Student: The target is a flavodoxin from Bacillota, a small electron-transfer protein.

Target sequence: MKSIIIYTTRYGCTAEVARRIQKELGDECTIIDIKKESVPLLDTFDTVILGGSIYIGKVQKEMTLFCTTNLEQLLTKKIGLYISAGAQTQEECYKELLGAFPSELHAHATTKNVLGYAFSFDKMRFFDKLIMKKIKGNAVNTATYFEERIAQFAKGITAGTTYNETSQAF

Starting nanobody: QVQLQESGGGLVQPGGSLRLSCAASGSISNILAMGWYRQVPGKERELVATIFSNGATVFADSARGRFTISRGNAKNTVYLQMNNLKPEDTAVYYCWSEIFTGEVIRTWGQGTQVTVSS

In silico complex, binder last:
Amino acid sequence: MKSIIIYTTRYGCTAEVARRIQKELGDECTIIDIKKESVPLLDTFDTVILGGSIYIGKVQKEMTLFCTTNLEQLLTKKIGLYISAGAQTQEECYKELLGAFPSELHAHATTKNVLGYAFSFDKMRFFDKLIMKKIKGNAVNTATYFEERIAQFAKGITAGTTYNETSQAF
Amino acid sequence: QVQLQESGGGLVQPGGSLRLSCAASGSISNILAMGWYRQVPGKERELVATIFSNGATVFADSARGRFTISRGNAKNTVYLQMNNLKPEDTAVYYCWSEIFTGEVIRTWGQGTQVTVSS
């Protein structure tokens, strides 16, 4: 299996998730920050993992443009989709995941999940920022990595099925 | 936990129509997507159609233009309208759903047989 992880990041959470996925997958995994590097031709990769960071409810435009421009080719690959969520509720996190990638990729993807959470001080209302500063002493961005989800995401890519399937027929 | 109940399969002549239904029950508030796969014996399941919680739809090439997918008023029921059926559409049709509960979980129904034969 020759894989590539292509991501966008604002606070580094999505990049760290990419490194952790790479560790689970092994030596044949290339990582690309789409905002900093040109993506190599996808012809030699059988597996493409797309990672988006969420800012103000949306994935960064570079990821959206990449997905729409390359959609036909991506649909020939094994696909994993992930985000670093910005929202605080499960309902909003899954809206962020769904909105981050074209519906065709969601329908095609072998595995998808929310693999990290990045606390974004910039999104907080002014009054909420004052409260948080009193609690922590300084305004800081933080990140959470869902380690078990990352491991299961990597297993789902290598096995070719989602790891959390349930079925009455199987 | 989400449970899926399928109905509407059966025997139909080529050129005919069928409407499959799938009702979801249980913890349905976090459904990302519902849809249909089909399986011919000895082959892997293949996507037929998906409808996402935001209303977007995706169809396999074999279904595009002949099938439509829709949700019921309560949004926990999904319908697959199959028109101009062909013998190659013969398969077991499985309803499926994706649910987000802190992770993405896929759940399958028990399947309903569709047979297109003269």

Where is the site?

Tutor: It spans helices and a neighbouring strand. All structures and binding effects here are computed, not measured. Numbering runs sequentially along each chain, without an antibody scheme.

The binder's CDR2 sets Phe52 against target Leu98, Ser103, His106 and Ala107. In CDR3, Phe100 lies against target Tyr94, and Glu98 forms a salt bridge with target Lys112.

Student: What happens with S53W in CDR2 plus G102D in CDR3?

Tutor: Predicted binding is about unchanged, so the start remains the baseline. Ser53 only grazes the target, whereas Trp53 rests on target Lys95. Gly102 makes backbone hydrogen bonds to target Gln90 and Arg149; Asp102 keeps the latter and adds a salt bridge there. Together these changes bring no net benefit.

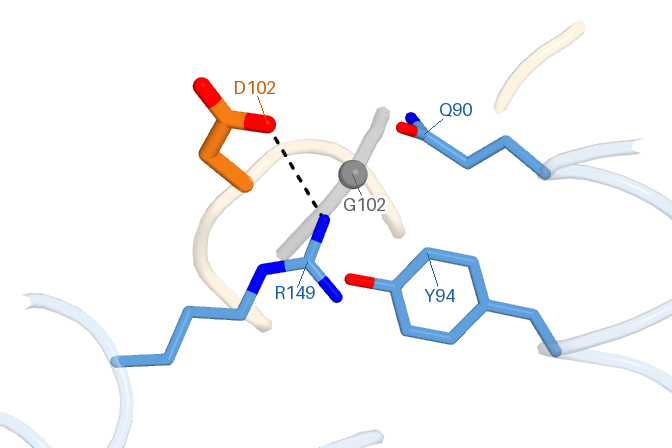
G102D near target Gln90, Tyr94 and Arg149, with the old side chain gray, the new one orange and target residues blue. Here and below, any dashes link polar atoms that lie close in one sampled model; the discussion ignores those that don't recur across predictions.

Student: And V58H in CDR2?

Tutor: That is a predicted loss. Val58 fits against target Ser103, Glu104 and Ala107, and histidine gives up the serine. A polar ring may suit this helical surface less than a compact nonpolar group.

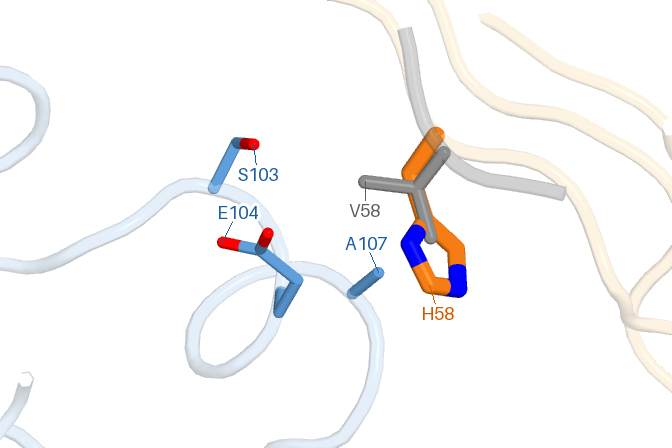
V58H beside target Ser103, Glu104 and Ala107.

Student: What about R106W in CDR3?

Tutor: The model sees little difference. Arg106 skims target Ala109 and Asn164, and tryptophan is similarly peripheral, near target Asn164 and Ser167. Framework contacts with target Phe170 disappear. The baseline stays.

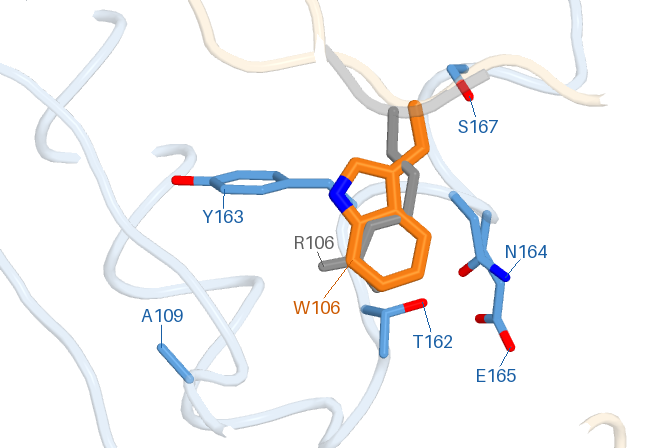
R106W near target Ala109, Asn164 and Ser167.

Student: How does L32F in CDR1 fare?

Tutor: It is predicted to bind better and becomes the baseline. Leu32 leans on target Tyr94, while Phe32 reaches target Leu97, Leu98, His106 and Lys112. The ring probably fills this largely nonpolar patch more fully, outweighing lost contacts with target Phe170 and Gln90.

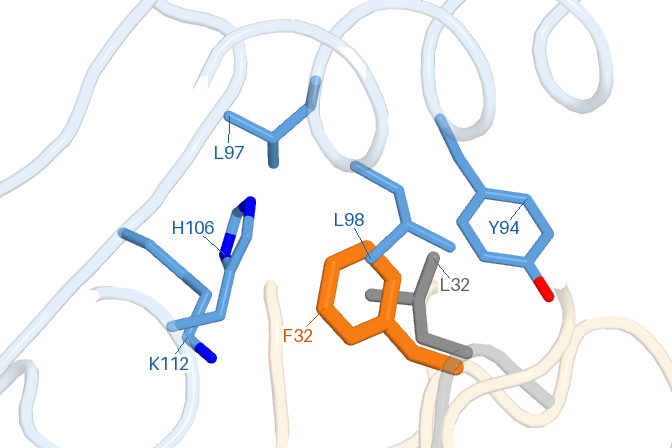
L32F among target Tyr94, Leu97, Leu98, His106 and Lys112.

Student: And S29F in the same loop?

Tutor: A predicted gain, which is carried forward. Ser29 has no lasting contact, and Phe29 merely brushes target Glu91. Elsewhere, binder Asn30 meets that glutamate, Arg106 meets target Glu165, and the Gly102 backbone bonds to target Asn113. The benefit may be indirect, through how the loops settle.

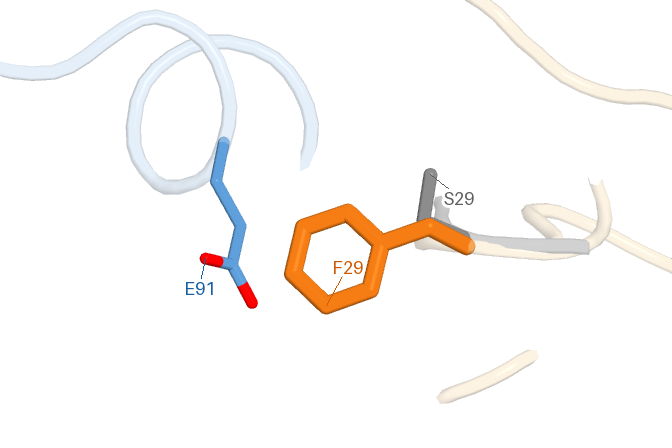
S29F near target Glu91.

Student: What does S53T do?

Tutor: It is much less likely to bind, by the model. Either side chain just grazes target Leu98. However, Asn30 loses target Glu91, Phe32 loses target Leu97, and Gly102 loses a backbone bond to target Tyr94. Threonine's branching may shift CDR2, but its own contacts do not explain so large an effect.

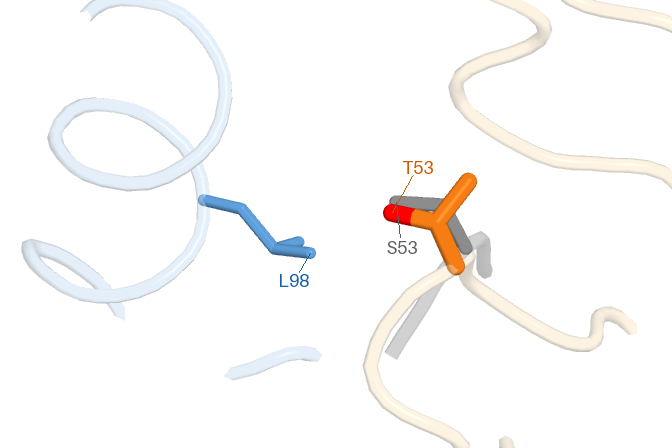
S53T beside target Leu98.

Student: What about G102D with I105V, both in CDR3?

Tutor: The pair is predicted to bind worse. The baseline's Gly102 backbone bonds to target Tyr94, Asn113 and Arg149. Asp102 retains only the arginine bond, without a salt bridge. Val105 drops isoleucine's faint contacts with target Asn164 and Thr166, and Arg106 lets go of target Glu165 and Thr166. Either substitution could be responsible.

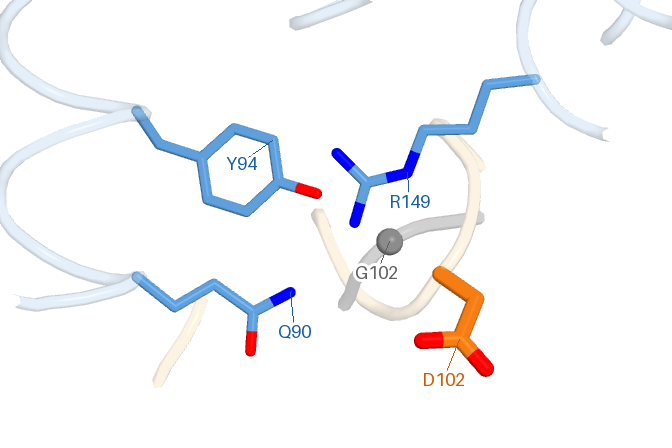
G102D near target Gln90, Tyr94 and Arg149.

Student: And F52L in CDR2?

Tutor: The predicted loss is large. Leucine still touches target Leu98, Ser103 and His106 but not Ala107, and binder Phe100 leaves target Lys112 and Asn113. New contacts elsewhere do not compensate, suggesting that the broad ring helps seat the whole interface.

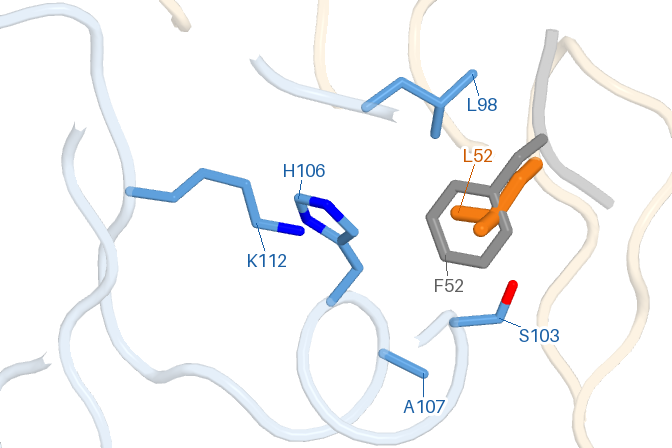
F52L among target Leu98, Ser103, His106, Ala107 and Lys112.

Student: How about G102S?

Tutor: This variant is predicted to bind far worse. Glycine's backbone bonds vanish, leaving serine in glancing contact with target Arg149. Glycine may allow a loop shape that serine disfavors, with no charge pairing in return.

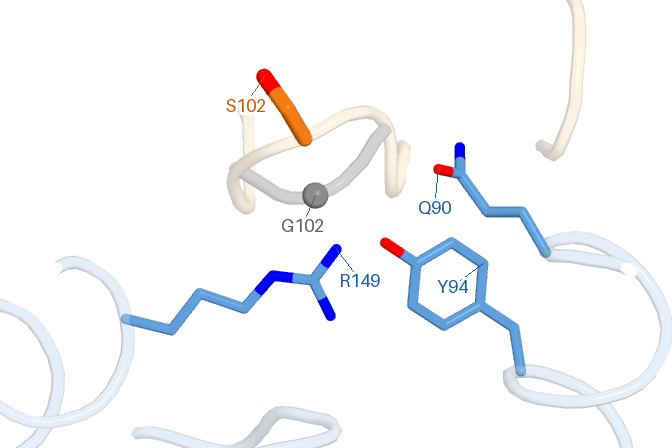
G102S near target Gln90, Tyr94 and Arg149.

Student: What happens with F32L?

Tutor: Reverting brings a large predicted loss. Leu32 keeps target Leu98 but trades target Leu97 and Lys112 for Tyr94. Binder Phe100 also moves from target Lys112 and Asn113 toward Gln90 and Val114. The ring at 32 thus seems to help position CDR3.

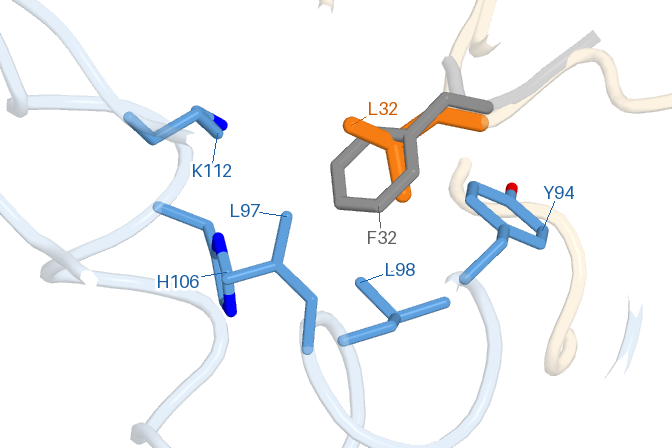
F32L among target Tyr94, Leu97, Leu98, His106 and Lys112.

Student: And I99T with G102D, both in CDR3?

Tutor: By the model, this variant is more likely to bind, and both substitutions enter the baseline. In place of glycine's backbone bonds, Asp102 lies against target Glu148 and Arg149, forming a salt bridge with the arginine. Thr101 gains a backbone bond to target Asn113, Glu103 meets target Gln152, and Val104 meets target Thr111, while contacts with target Glu165 and Thr166 go.

Neither Ile99 nor Thr99 steadily touches the target. Since the other G102D variants show no gain, threonine may help the loop accommodate aspartate, but their shares cannot be separated.

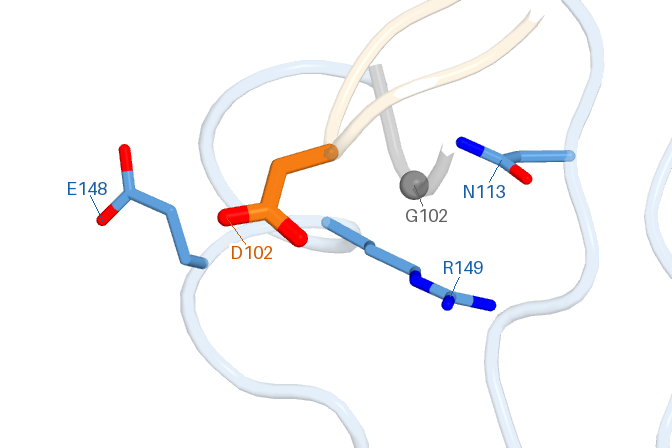
G102D near target Asn113, Glu148 and Arg149, with the old binder laid onto the new pose.

Student: What does D102S do?

Tutor: It is predicted to bind much worse. Serine loses the salt bridge and only skims target Asn113 and Arg149, while the new contacts of binder Thr101 and Glu103 disappear. In this loop, the carboxylate appears to anchor its neighbours too.

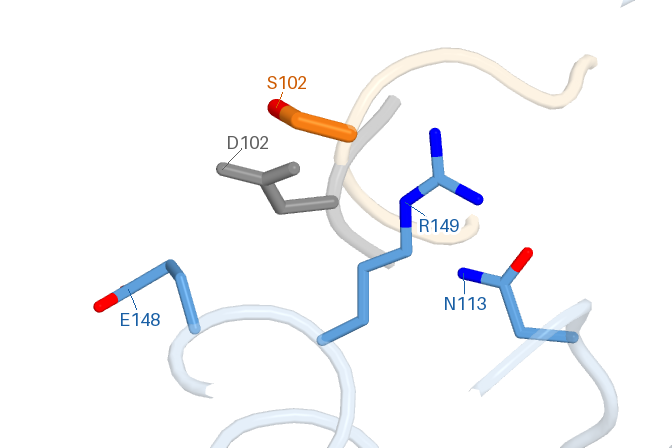
D102S near target Asn113, Glu148 and Arg149.

Student: And S53D?

Tutor: Predicted binding holds level, so the baseline keeps serine. Aspartate grazes target Leu98, as serine does, and approaches target Lys95 without forming a salt bridge. A nearby opposite charge does not guarantee a gain.

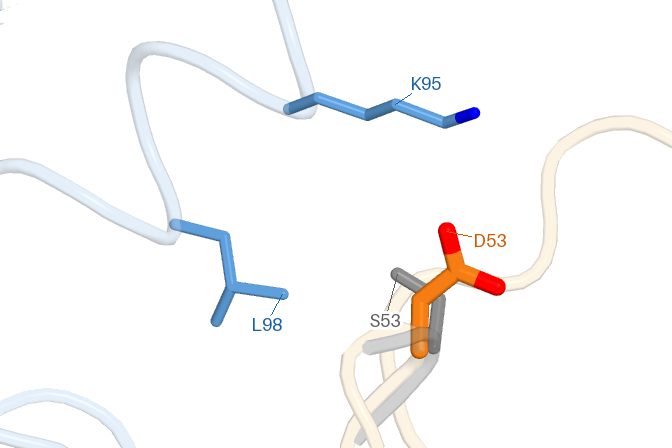
S53D beside target Lys95 and Leu98.

Student: How does F32W fare?

Tutor: The model makes it far less likely to bind. Tryptophan keeps target Leu98, His106 and Lys112 but misses Leu97. CDR3 gains some hydrogen bonds, yet Phe100 and Thr101 lose their hold on target Asn113. The double ring is probably too bulky to sit as phenylalanine does.

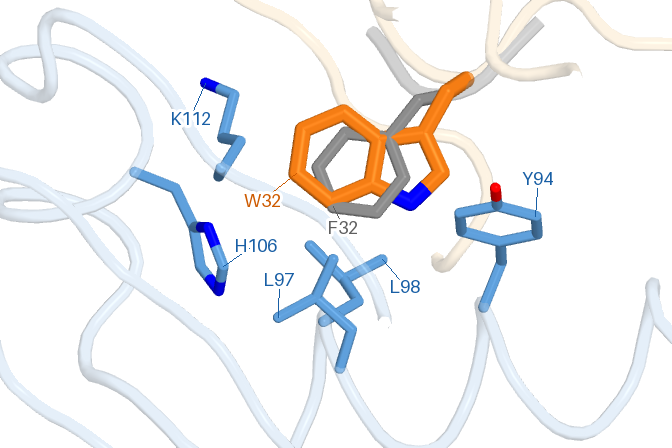
F32W among target Tyr94, Leu97, Leu98, His106 and Lys112.

Student: What about F32D together with E98Y in CDR3?

Tutor: A large predicted loss, with no reliable placement of the binder, so the new contacts are unknown. Aspartate would put a charge where Phe32 meets target Leu97 and Leu98, and tyrosine cannot keep Glu98's salt bridge to target Lys112. Either could hurt.

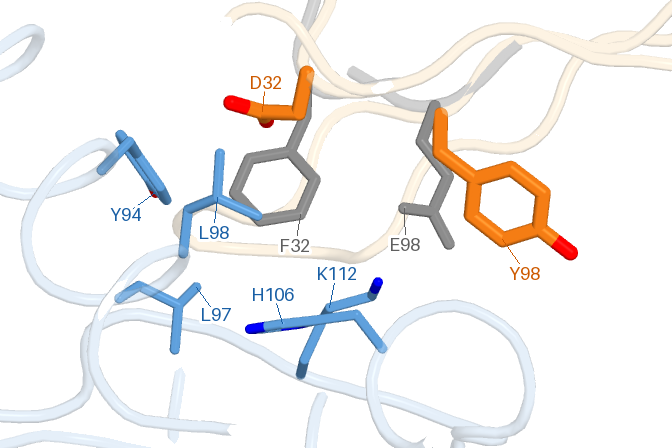
F32D and E98Y laid onto the earlier design's pose, near target Tyr94, Leu97, Leu98, His106 and Lys112.

Student: What happens with D102W?

Tutor: It is much less likely to bind, by the model. Aspartate's salt bridge to target Arg149 and its contact with target Glu148 give way to a backbone bond to the arginine. Binder Glu98 picks up target Tyr163, but Phe32 slips off target Leu97 and His106, and Phe100 off target Asn113. A large uncharged ring cannot replace the charge pairing and may push the loops out of place.

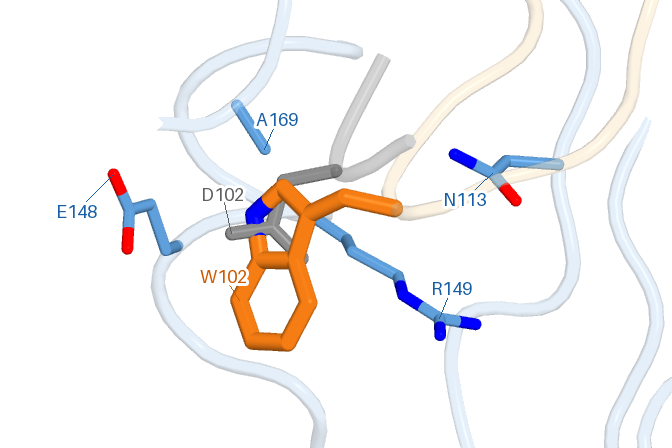
D102W near target Asn113, Glu148, Arg149 and Ala169.

Student: And S53Y with V58I?

Tutor: This pair is predicted to bind far worse, and its position on the target is too uncertain to read contacts from. In the baseline, Ser53 brushes target Leu98 and Val58 rests on target Ser103 and Ala107. Enlarging both together might crowd CDR2, but neither substitution can be singled out.

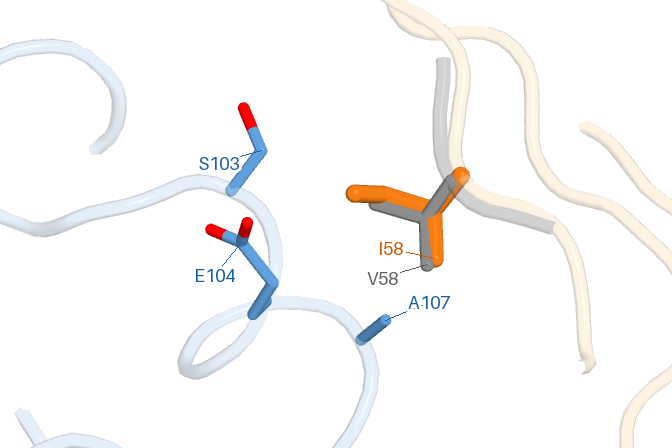
V58I beside target Ser103, Glu104 and Ala107.

Student: Which design comes out best overall?

Tutor: The one carrying S29F, L32F, I99T and G102D. It is predicted to bind far better than the start, and its interface is modelled with confidence.

Final nanobody: QVQLQESGGGLVQPGGSLRLSCAASGSIFNIFAMGWYRQVPGKERELVATIFSNGATVFADSARGRFTISRGNAKNTVYLQMNNLKPEDTAVYYCWSETFTDEVIRTWGQGTQVTVSS

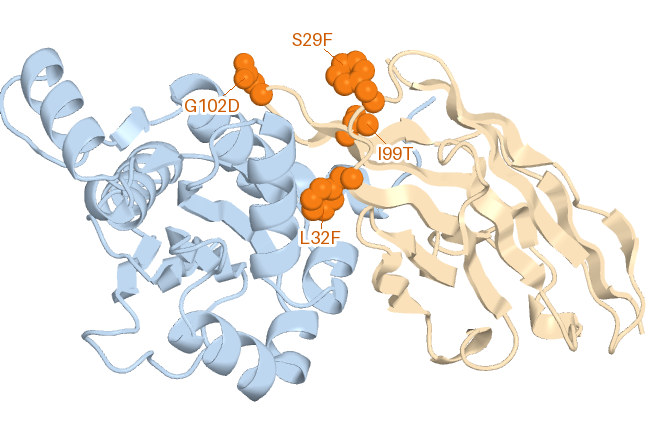
The whole final complex, with the target pale blue, the binder pale orange and the side chains that differ from the start as orange spheres.

Student: So what does this target want from a binder?

Tutor: The predictions favor phenylalanines at binder positions 32 and 52, covering the patch formed by target Leu97, Leu98, His106 and Ala107, with a compact valine at 58 beside them. Binder Phe100 extends this cover to target Tyr94, Lys112 and Asn113, though no variant tests it. Phe29 is also favored, apparently for indirect reasons.

Two acidic binder residues meet the target's positive charges: Glu98 pairs with target Lys112, and Asp102 with target Arg149. The glutamate is never changed alone, and introducing the aspartate brings a predicted gain only alongside Thr99.

The predictions disfavor leucine or tryptophan at 32, leucine at 52, threonine at 53, histidine at 58, and serine or tryptophan at 102, as well as F32D with E98Y and S53Y with V58I. At the rim, aspartate at 53 or tryptophan at 106 makes little predicted difference. Overall, the model prefers rings sized to the nonpolar patch and a CDR3 that holds its charges against their partners.